Interviewer: What is the target?

Designer: It is part of the PTS glucose transporter subunit IIABC from Eubacteriales, a component of bacterial sugar uptake.

Interviewer: And the site?

Designer: It is a surface of strands, loops and short helices, with both nonpolar and charged side chains.

Interviewer: The target sequence is: MFGLFKKTETLNASVSGKVIPITEVEDEVFSQKMMGDGYAIRPKDGVIYAPADGVVTQAFKTKHAVVFHTGGGIDLLIHVGLDTVELKGDGMTLHVSDGQKMKAGEPLITADFDYIKEQGKKTDVIVVLMNPDKINNFDVTYGEIAANEPVCKIKLK

The starting design, a 64-residue minibinder, is: MEKSEETEKELEKLEAKAEFLAEIFEFLAKKNGGDFEKFLEGNPSQYRLYQKMQEIKRKIKELQ

How do they meet?

Designer: The binder's first helix lies across the target's strands and neighboring loops, while its third helix sits by target Met34. All structures and outcomes here are computed predictions, untested by experiment. Each mutant carries replacements in the binder and is compared with the baseline, the best design so far.

Interviewer: What does Phe20Leu do, in the first helix?

Designer: It is predicted to bind more weakly. The phenylalanine nestles among target Phe60, His64, Ala65, Leu77 and His79. Leucine keeps Phe60 and finds Val85 but loses the rest, so this hollow probably needs the broad ring to fill it.

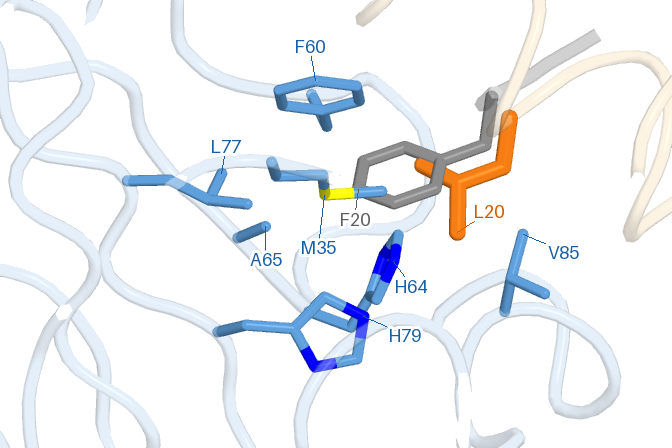
Phe20Leu near target Phe60, His64, Leu77 and His79, with the old side chain gray, the new one orange and target residues blue. Here and below, any dashes link polar atoms that lie close in one sampled model; the text counts only contacts that most of the models share.

Interviewer: And Ala16Leu, a turn earlier?

Designer: That comes out ahead in the prediction and becomes the baseline. Alanine only grazes target Val85, whereas leucine rests against both Val85 and Lys88. The longer side chain likely buries nonpolar surface that a methyl group leaves exposed.

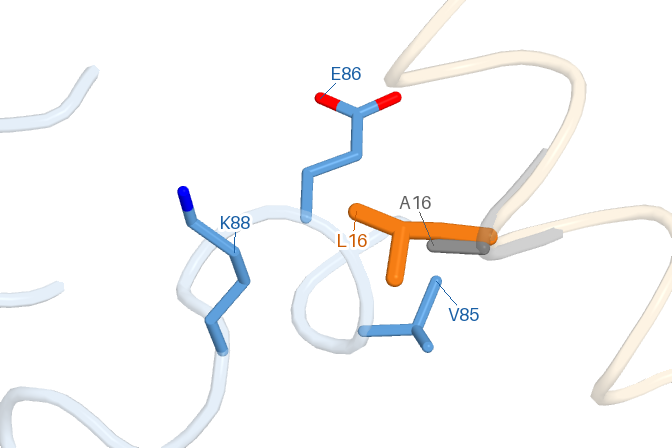
Ala16Leu beside target Val85, Glu86 and Lys88.

Interviewer: How does Glu19Asp/Leu21Tyr/Glu37Lys fare?

Designer: Predicted binding is about the same, so the baseline stays. Tyr21 reaches target Val29 and Met35, but the shorter Asp19 gives up a salt bridge to target Lys61, and binder Leu16 slips off Val85. Position 37 makes no lasting contact either way. Gains and losses may cancel.

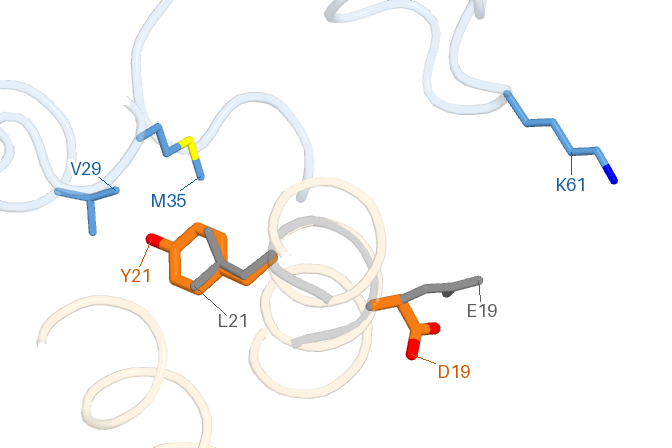
Leu21Tyr and Glu19Asp with target Val29, Met35 and Lys61.

Interviewer: What about Glu23Lys/Arg48Lys/Leu49Lys?

Designer: This mutant is predicted to bind far more weakly. Position 23 loses its hydrogen bond to target Gln58, position 48 lets go of Gln32 and Met34, and position 49 keeps Met34 but loses Met35. Binder Lys52's salt bridge to target Glu28 also goes. A charge beside the methionines is plausibly costly, though no one replacement can be blamed.

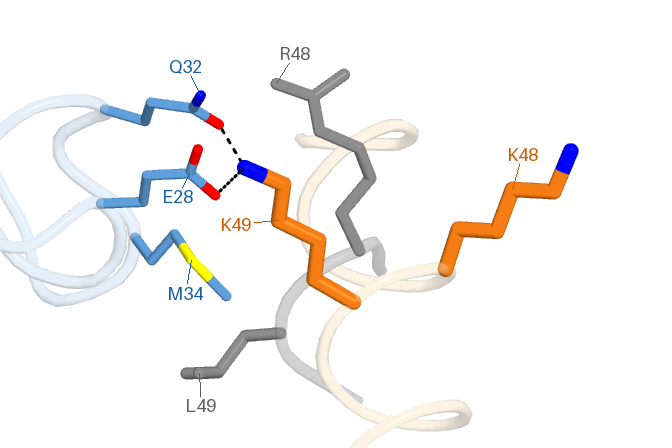
Leu49Lys and Arg48Lys near target Glu28, Gln32 and Met34, with the old binder laid onto the new pose.

Interviewer: What happens with Ser45Asn, in the third helix?

Designer: The prediction is essentially unchanged, and the serine stays. It only brushes the target, while asparagine hydrogen-bonds to the backbone of target Lys33 and leans on Lys33 and Met34. The new bond may merely repay the cost of taking an amide out of water.

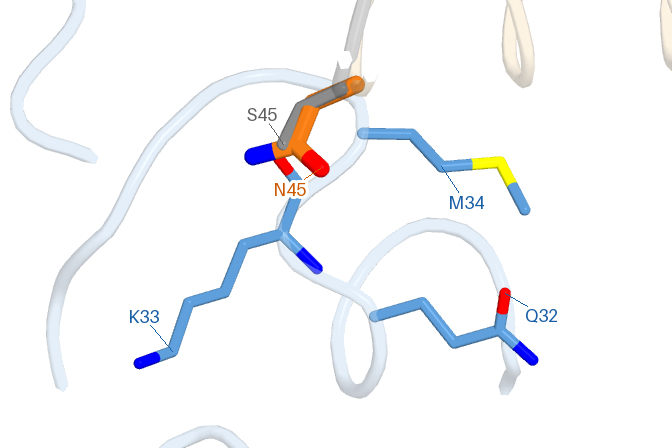
Ser45Asn beside target Gln32, Lys33 and Met34.

Interviewer: And Arg48Lys by itself?

Designer: It comes out level with the baseline and isn't kept. Lysine still lies against target Met34, though arginine's hydrogen bonds to Gln32 vanish. Those bonds seem dispensable, and this replacement alone doesn't account for the earlier triple mutant's drop.

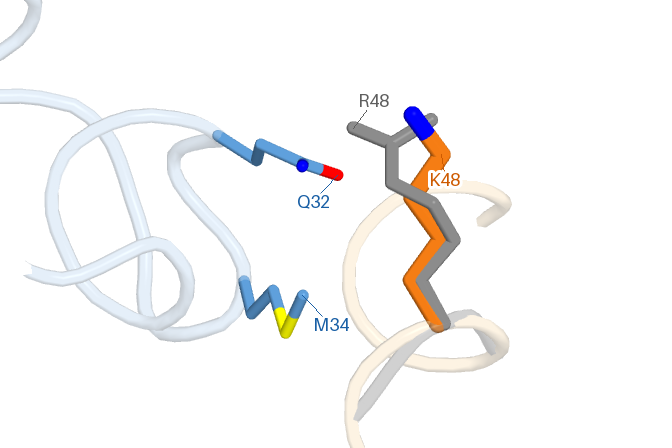
Arg48Lys with target Gln32 and Met34.

Interviewer: Back in the first helix, what does Leu28Ile do?

Designer: Predicted binding hardly moves, so leucine remains. Both side chains touch target Met130, and isoleucine adds Met35. They are equally large and nonpolar, which may be why either serves.

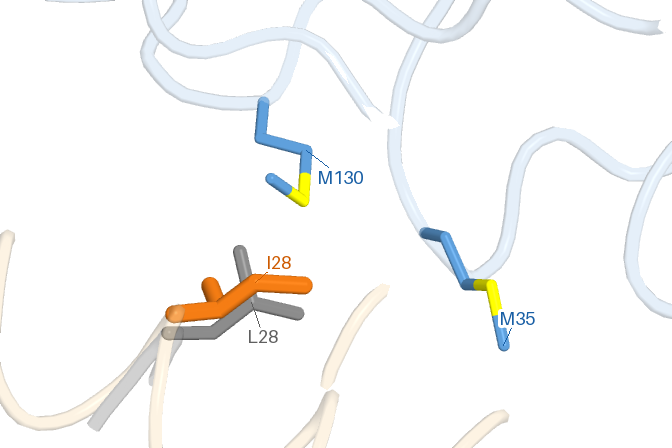
Leu28Ile with target Met35 and Met130.

Interviewer: How about Asn32Lys/Asp35Thr/Ser45Asn?

Designer: Together they are predicted to stabilize the complex, and all three join Leu16 in the baseline. Asn45 again bonds to the backbone of target Lys33. Binder Gln46 gains a hydrogen bond to the backbone of target Met34, and binder Ile24 reaches Met130.

Binder positions 32 and 35, at the end of the first helix and in the following loop, have no lasting target contact before or after. Since Ser45Asn alone makes no predicted difference, they may act through the binder's shape or charge, but the contacts don't settle it.

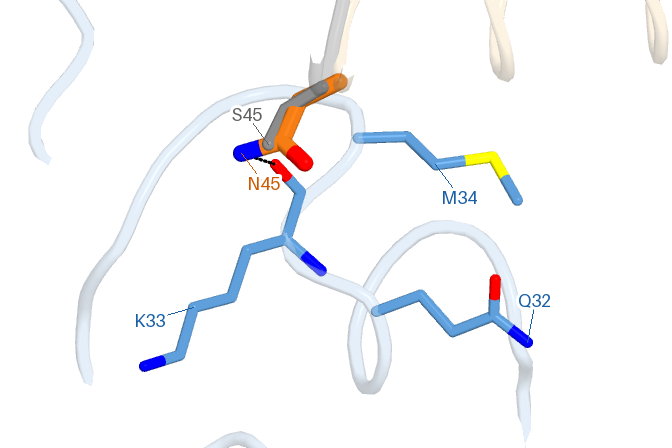
Ser45Asn against target Gln32, Lys33 and Met34.

Interviewer: What is the result for Lys13Arg/Phe20Leu/Leu28Tyr?

Designer: It falls far behind in the prediction. Arg13 forms a salt bridge with target Glu86 but also approaches the like-charged Lys121. Leu20 loses target Ala65, Leu77 and His79, while Tyr28 adds a hydrogen bond to the Met35 backbone. Phe20Leu is unfavorable alone, so it probably contributes here.

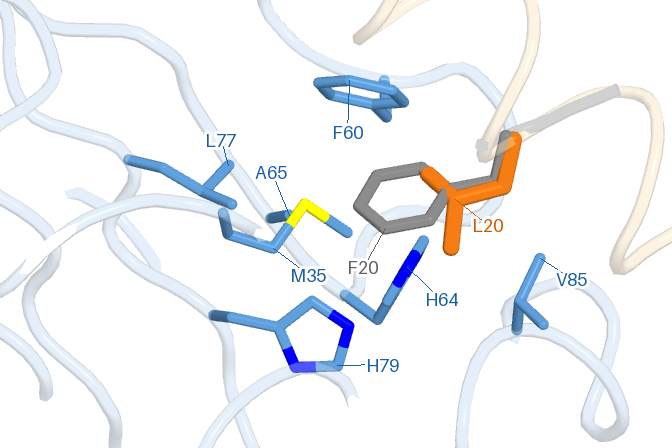
Phe20Leu among target Phe60, His64, Ala65, Leu77, His79 and Val85.

Interviewer: And Leu28Asp/Gln46Ile/Arg48Ala?

Designer: These are predicted to destabilize the complex greatly. Asp28 scarcely reaches target Met130, Ile46 loses the hydrogen bond to the Met34 backbone, and Ala48 loses the one to Gln32. A carboxylate is a poor partner for methionine, and neither new nonpolar side chain can hydrogen-bond, but their shares can't be separated.

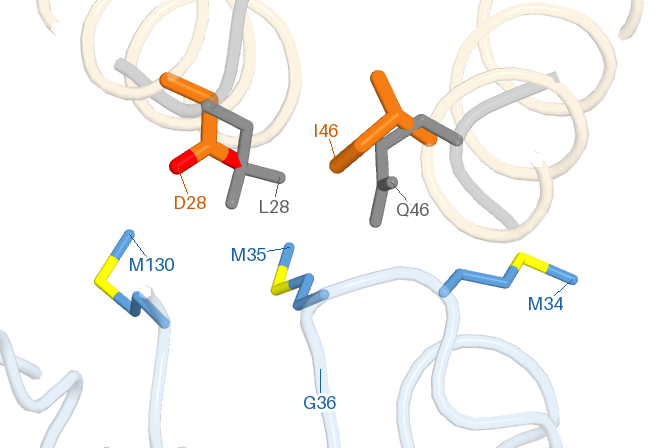
Leu28Asp and Gln46Ile near target Met34, Met35, Gly36 and Met130.

Interviewer: What does Lys31Arg do, late in the first helix?

Designer: It leaves predicted binding much as it is, and isn't adopted. Either residue forms a salt bridge with target Asp75, and arginine also touches Asn131. Either positive group seems adequate.

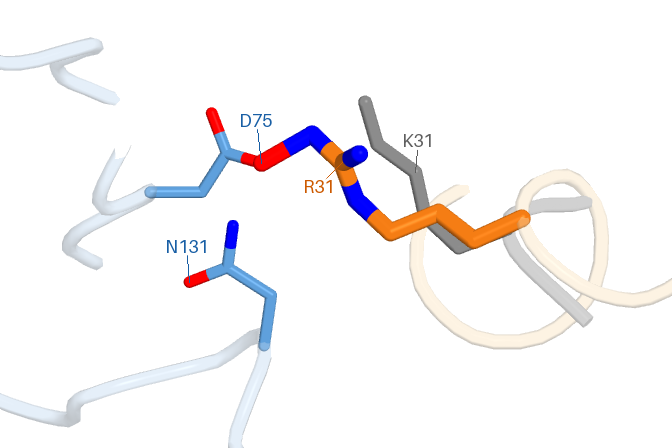
Lys31Arg with target Asp75 and Asn131.

Interviewer: And within Lys13Gln/Leu21Tyr/Lys31Arg?

Designer: That mutant also ties in the prediction, leaving the baseline in place. Gln13 stays against target Glu86, Tyr21 settles onto Val29 and Met35, and Arg31 keeps the Asp75 bridge. Binder Leu16 loses target Val85, as in the other Tyr21 mutant, which may offset the added contact.

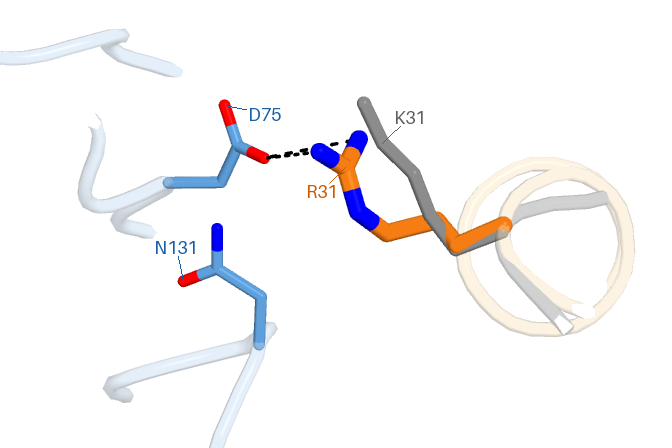
Lys31Arg beside target Asp75 and Asn131.

Interviewer: How does Glu12Tyr/Leu16Phe/Lys52Glu turn out?

Designer: Much weaker binding is predicted. Tyr12 cannot keep the salt bridge to target Lys88. Phe16 trades target Val85 and Glu86 for Thr62, while still touching Lys88. Glu52, in the third helix, loses the bridge to target Glu28 and now shares its charge. Any of these could contribute.

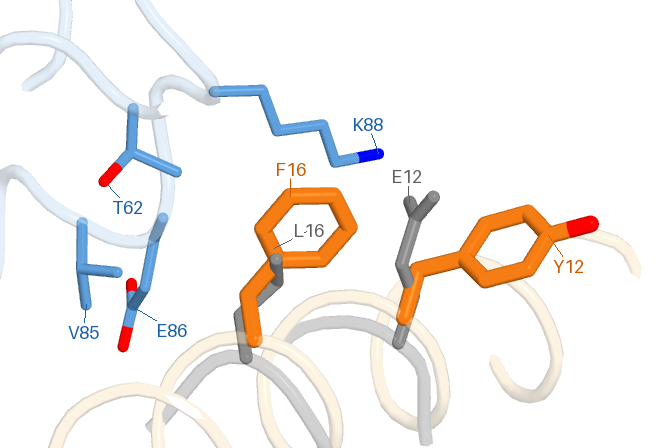
Leu16Phe and Glu12Tyr near target Thr62, Val85, Glu86 and Lys88.

Interviewer: What about Leu49Val, in the third helix?

Designer: On its own, it is predicted to destabilize the complex severely. Leucine spans target Met34 and Met35, but valine reaches only Met34. Elsewhere, binder Phe20 loses target Ala65, and binder Ile24 loses Met130. Leucine's reach may help seat the whole binder, and valine is also less comfortable in a helix.

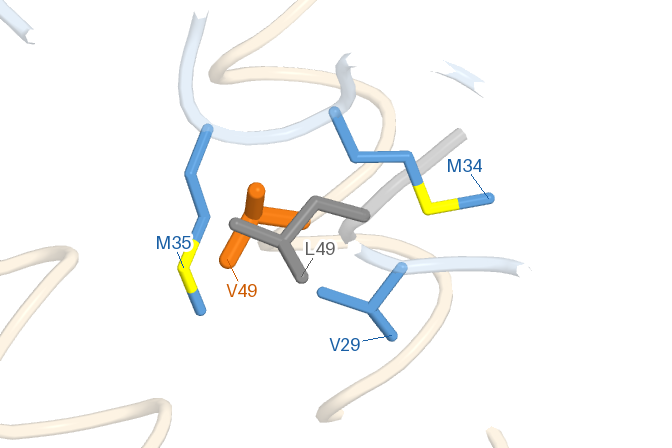
Leu49Val with target Val29, Met34 and Met35.

Interviewer: And Leu28Tyr alone?

Designer: It comes out behind in the prediction. Tyrosine keeps target Met130 and hydrogen-bonds to the Met35 backbone, but binder Ile24 loses Phe60 and Met130, and binder Leu16 loses Val85. Making that bond may nudge the helix out of its snug fit.

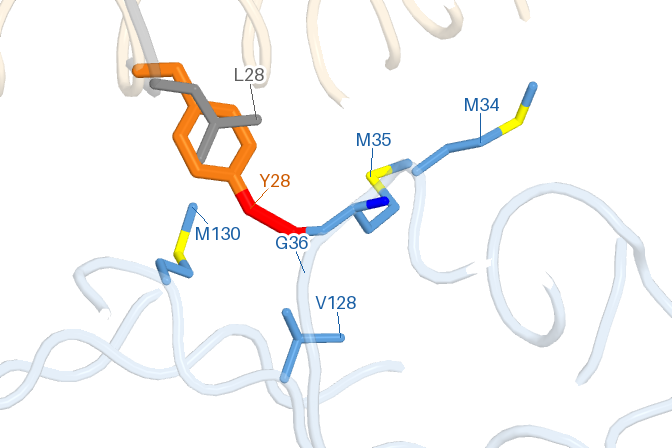
Leu28Tyr near target Met34, Met35, Gly36, Val128 and Met130.

Interviewer: What does Leu28Trp do at that position?

Designer: Predicted binding is about equal to the baseline's, so leucine stays. Tryptophan touches target Met35 and Met130 and bonds to the Met130 backbone. Binder Ile24 loses Met35 but keeps Phe60 and Met130. Bulk alone therefore doesn't explain tyrosine's result, and how the ring sits may matter more.

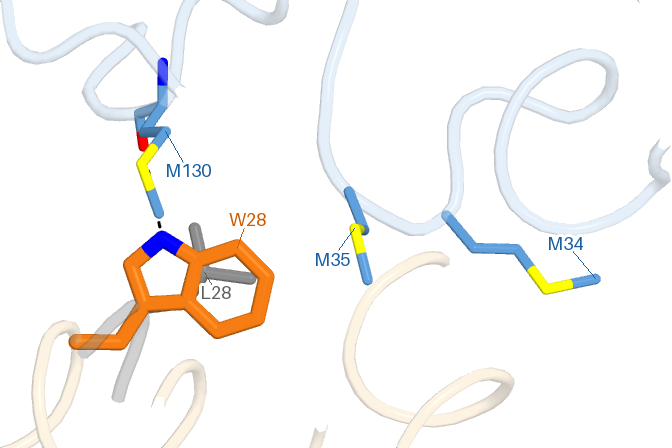
Leu28Trp with target Met34, Met35 and Met130.

Interviewer: And Lys13Gln by itself?

Designer: The prediction shows no real change, and it isn't carried forward. Glutamine lies against target Glu86 as lysine does, suggesting that this contact doesn't depend on a positive charge.

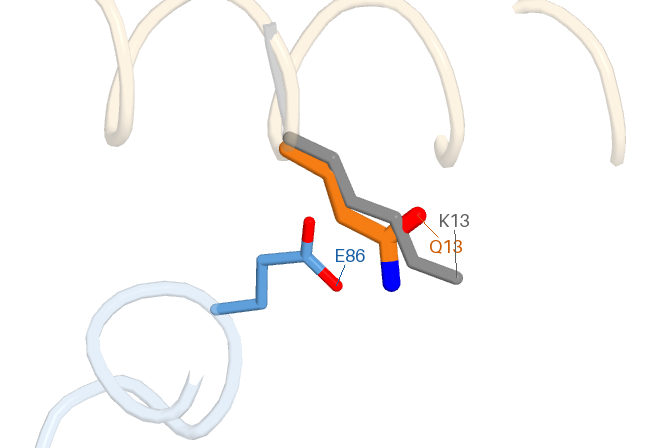
Lys13Gln beside target Glu86.

Interviewer: Which design is best overall?

Designer: The one carrying Ala16Leu/Asn32Lys/Asp35Thr/Ser45Asn. It is predicted to bind more tightly than the starting design, with a confidently modelled interface.

Its sequence is: MEKSEETEKELEKLELKAEFLAEIFEFLAKKKGGTFEKFLEGNPNQYRLYQKMQEIKRKIKELQ

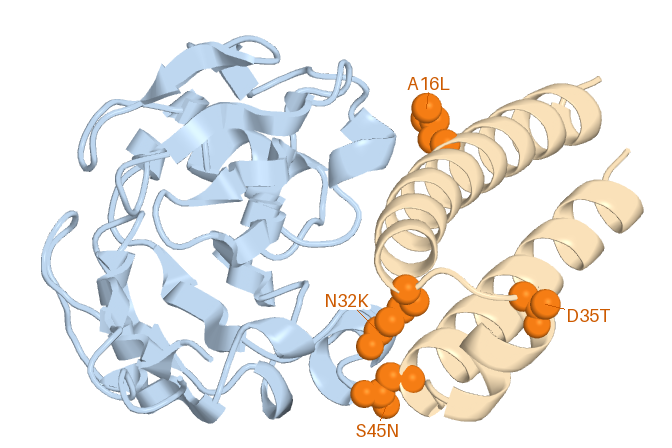
The whole final complex, with the target pale blue, the binder pale orange and side chains that differ from the start as orange spheres.

Interviewer: So what does this target want from a binder?

Designer: The predictions favor well-fitted nonpolar side chains. The clearest cases are binder Phe20 in the hollow by target Phe60 and His79, Leu49 across target Met34 and Met35, and Leu16 by target Val85 and Lys88. Binder Ile24 and Phe27 extend that surface toward target Met130, though neither is varied. Position 28 accepts leucine, isoleucine or tryptophan.

Around this core, the favored design pairs binder Glu12, Lys17, Lys31 and Lys52 with target Lys88, Asp83, Asp75 and Glu28, respectively. Binder Glu23 bonds to target Gln58, and binder Asn45 and Gln46 to the backbone of target Lys33 and Met34. Asn45 is favored only in company with binder Lys32 and Thr35. Positions 13, 31 and 48 tolerate similar polar residues.

The predictions argue against leucine at 20, valine at 49 and tyrosine at 28. Less certainly, since the evidence comes from combined replacements, they also disfavor charges against the target's methionines and the loss of several polar pairings at once. An added hydrogen bond is worth having only if the nonpolar fit survives it.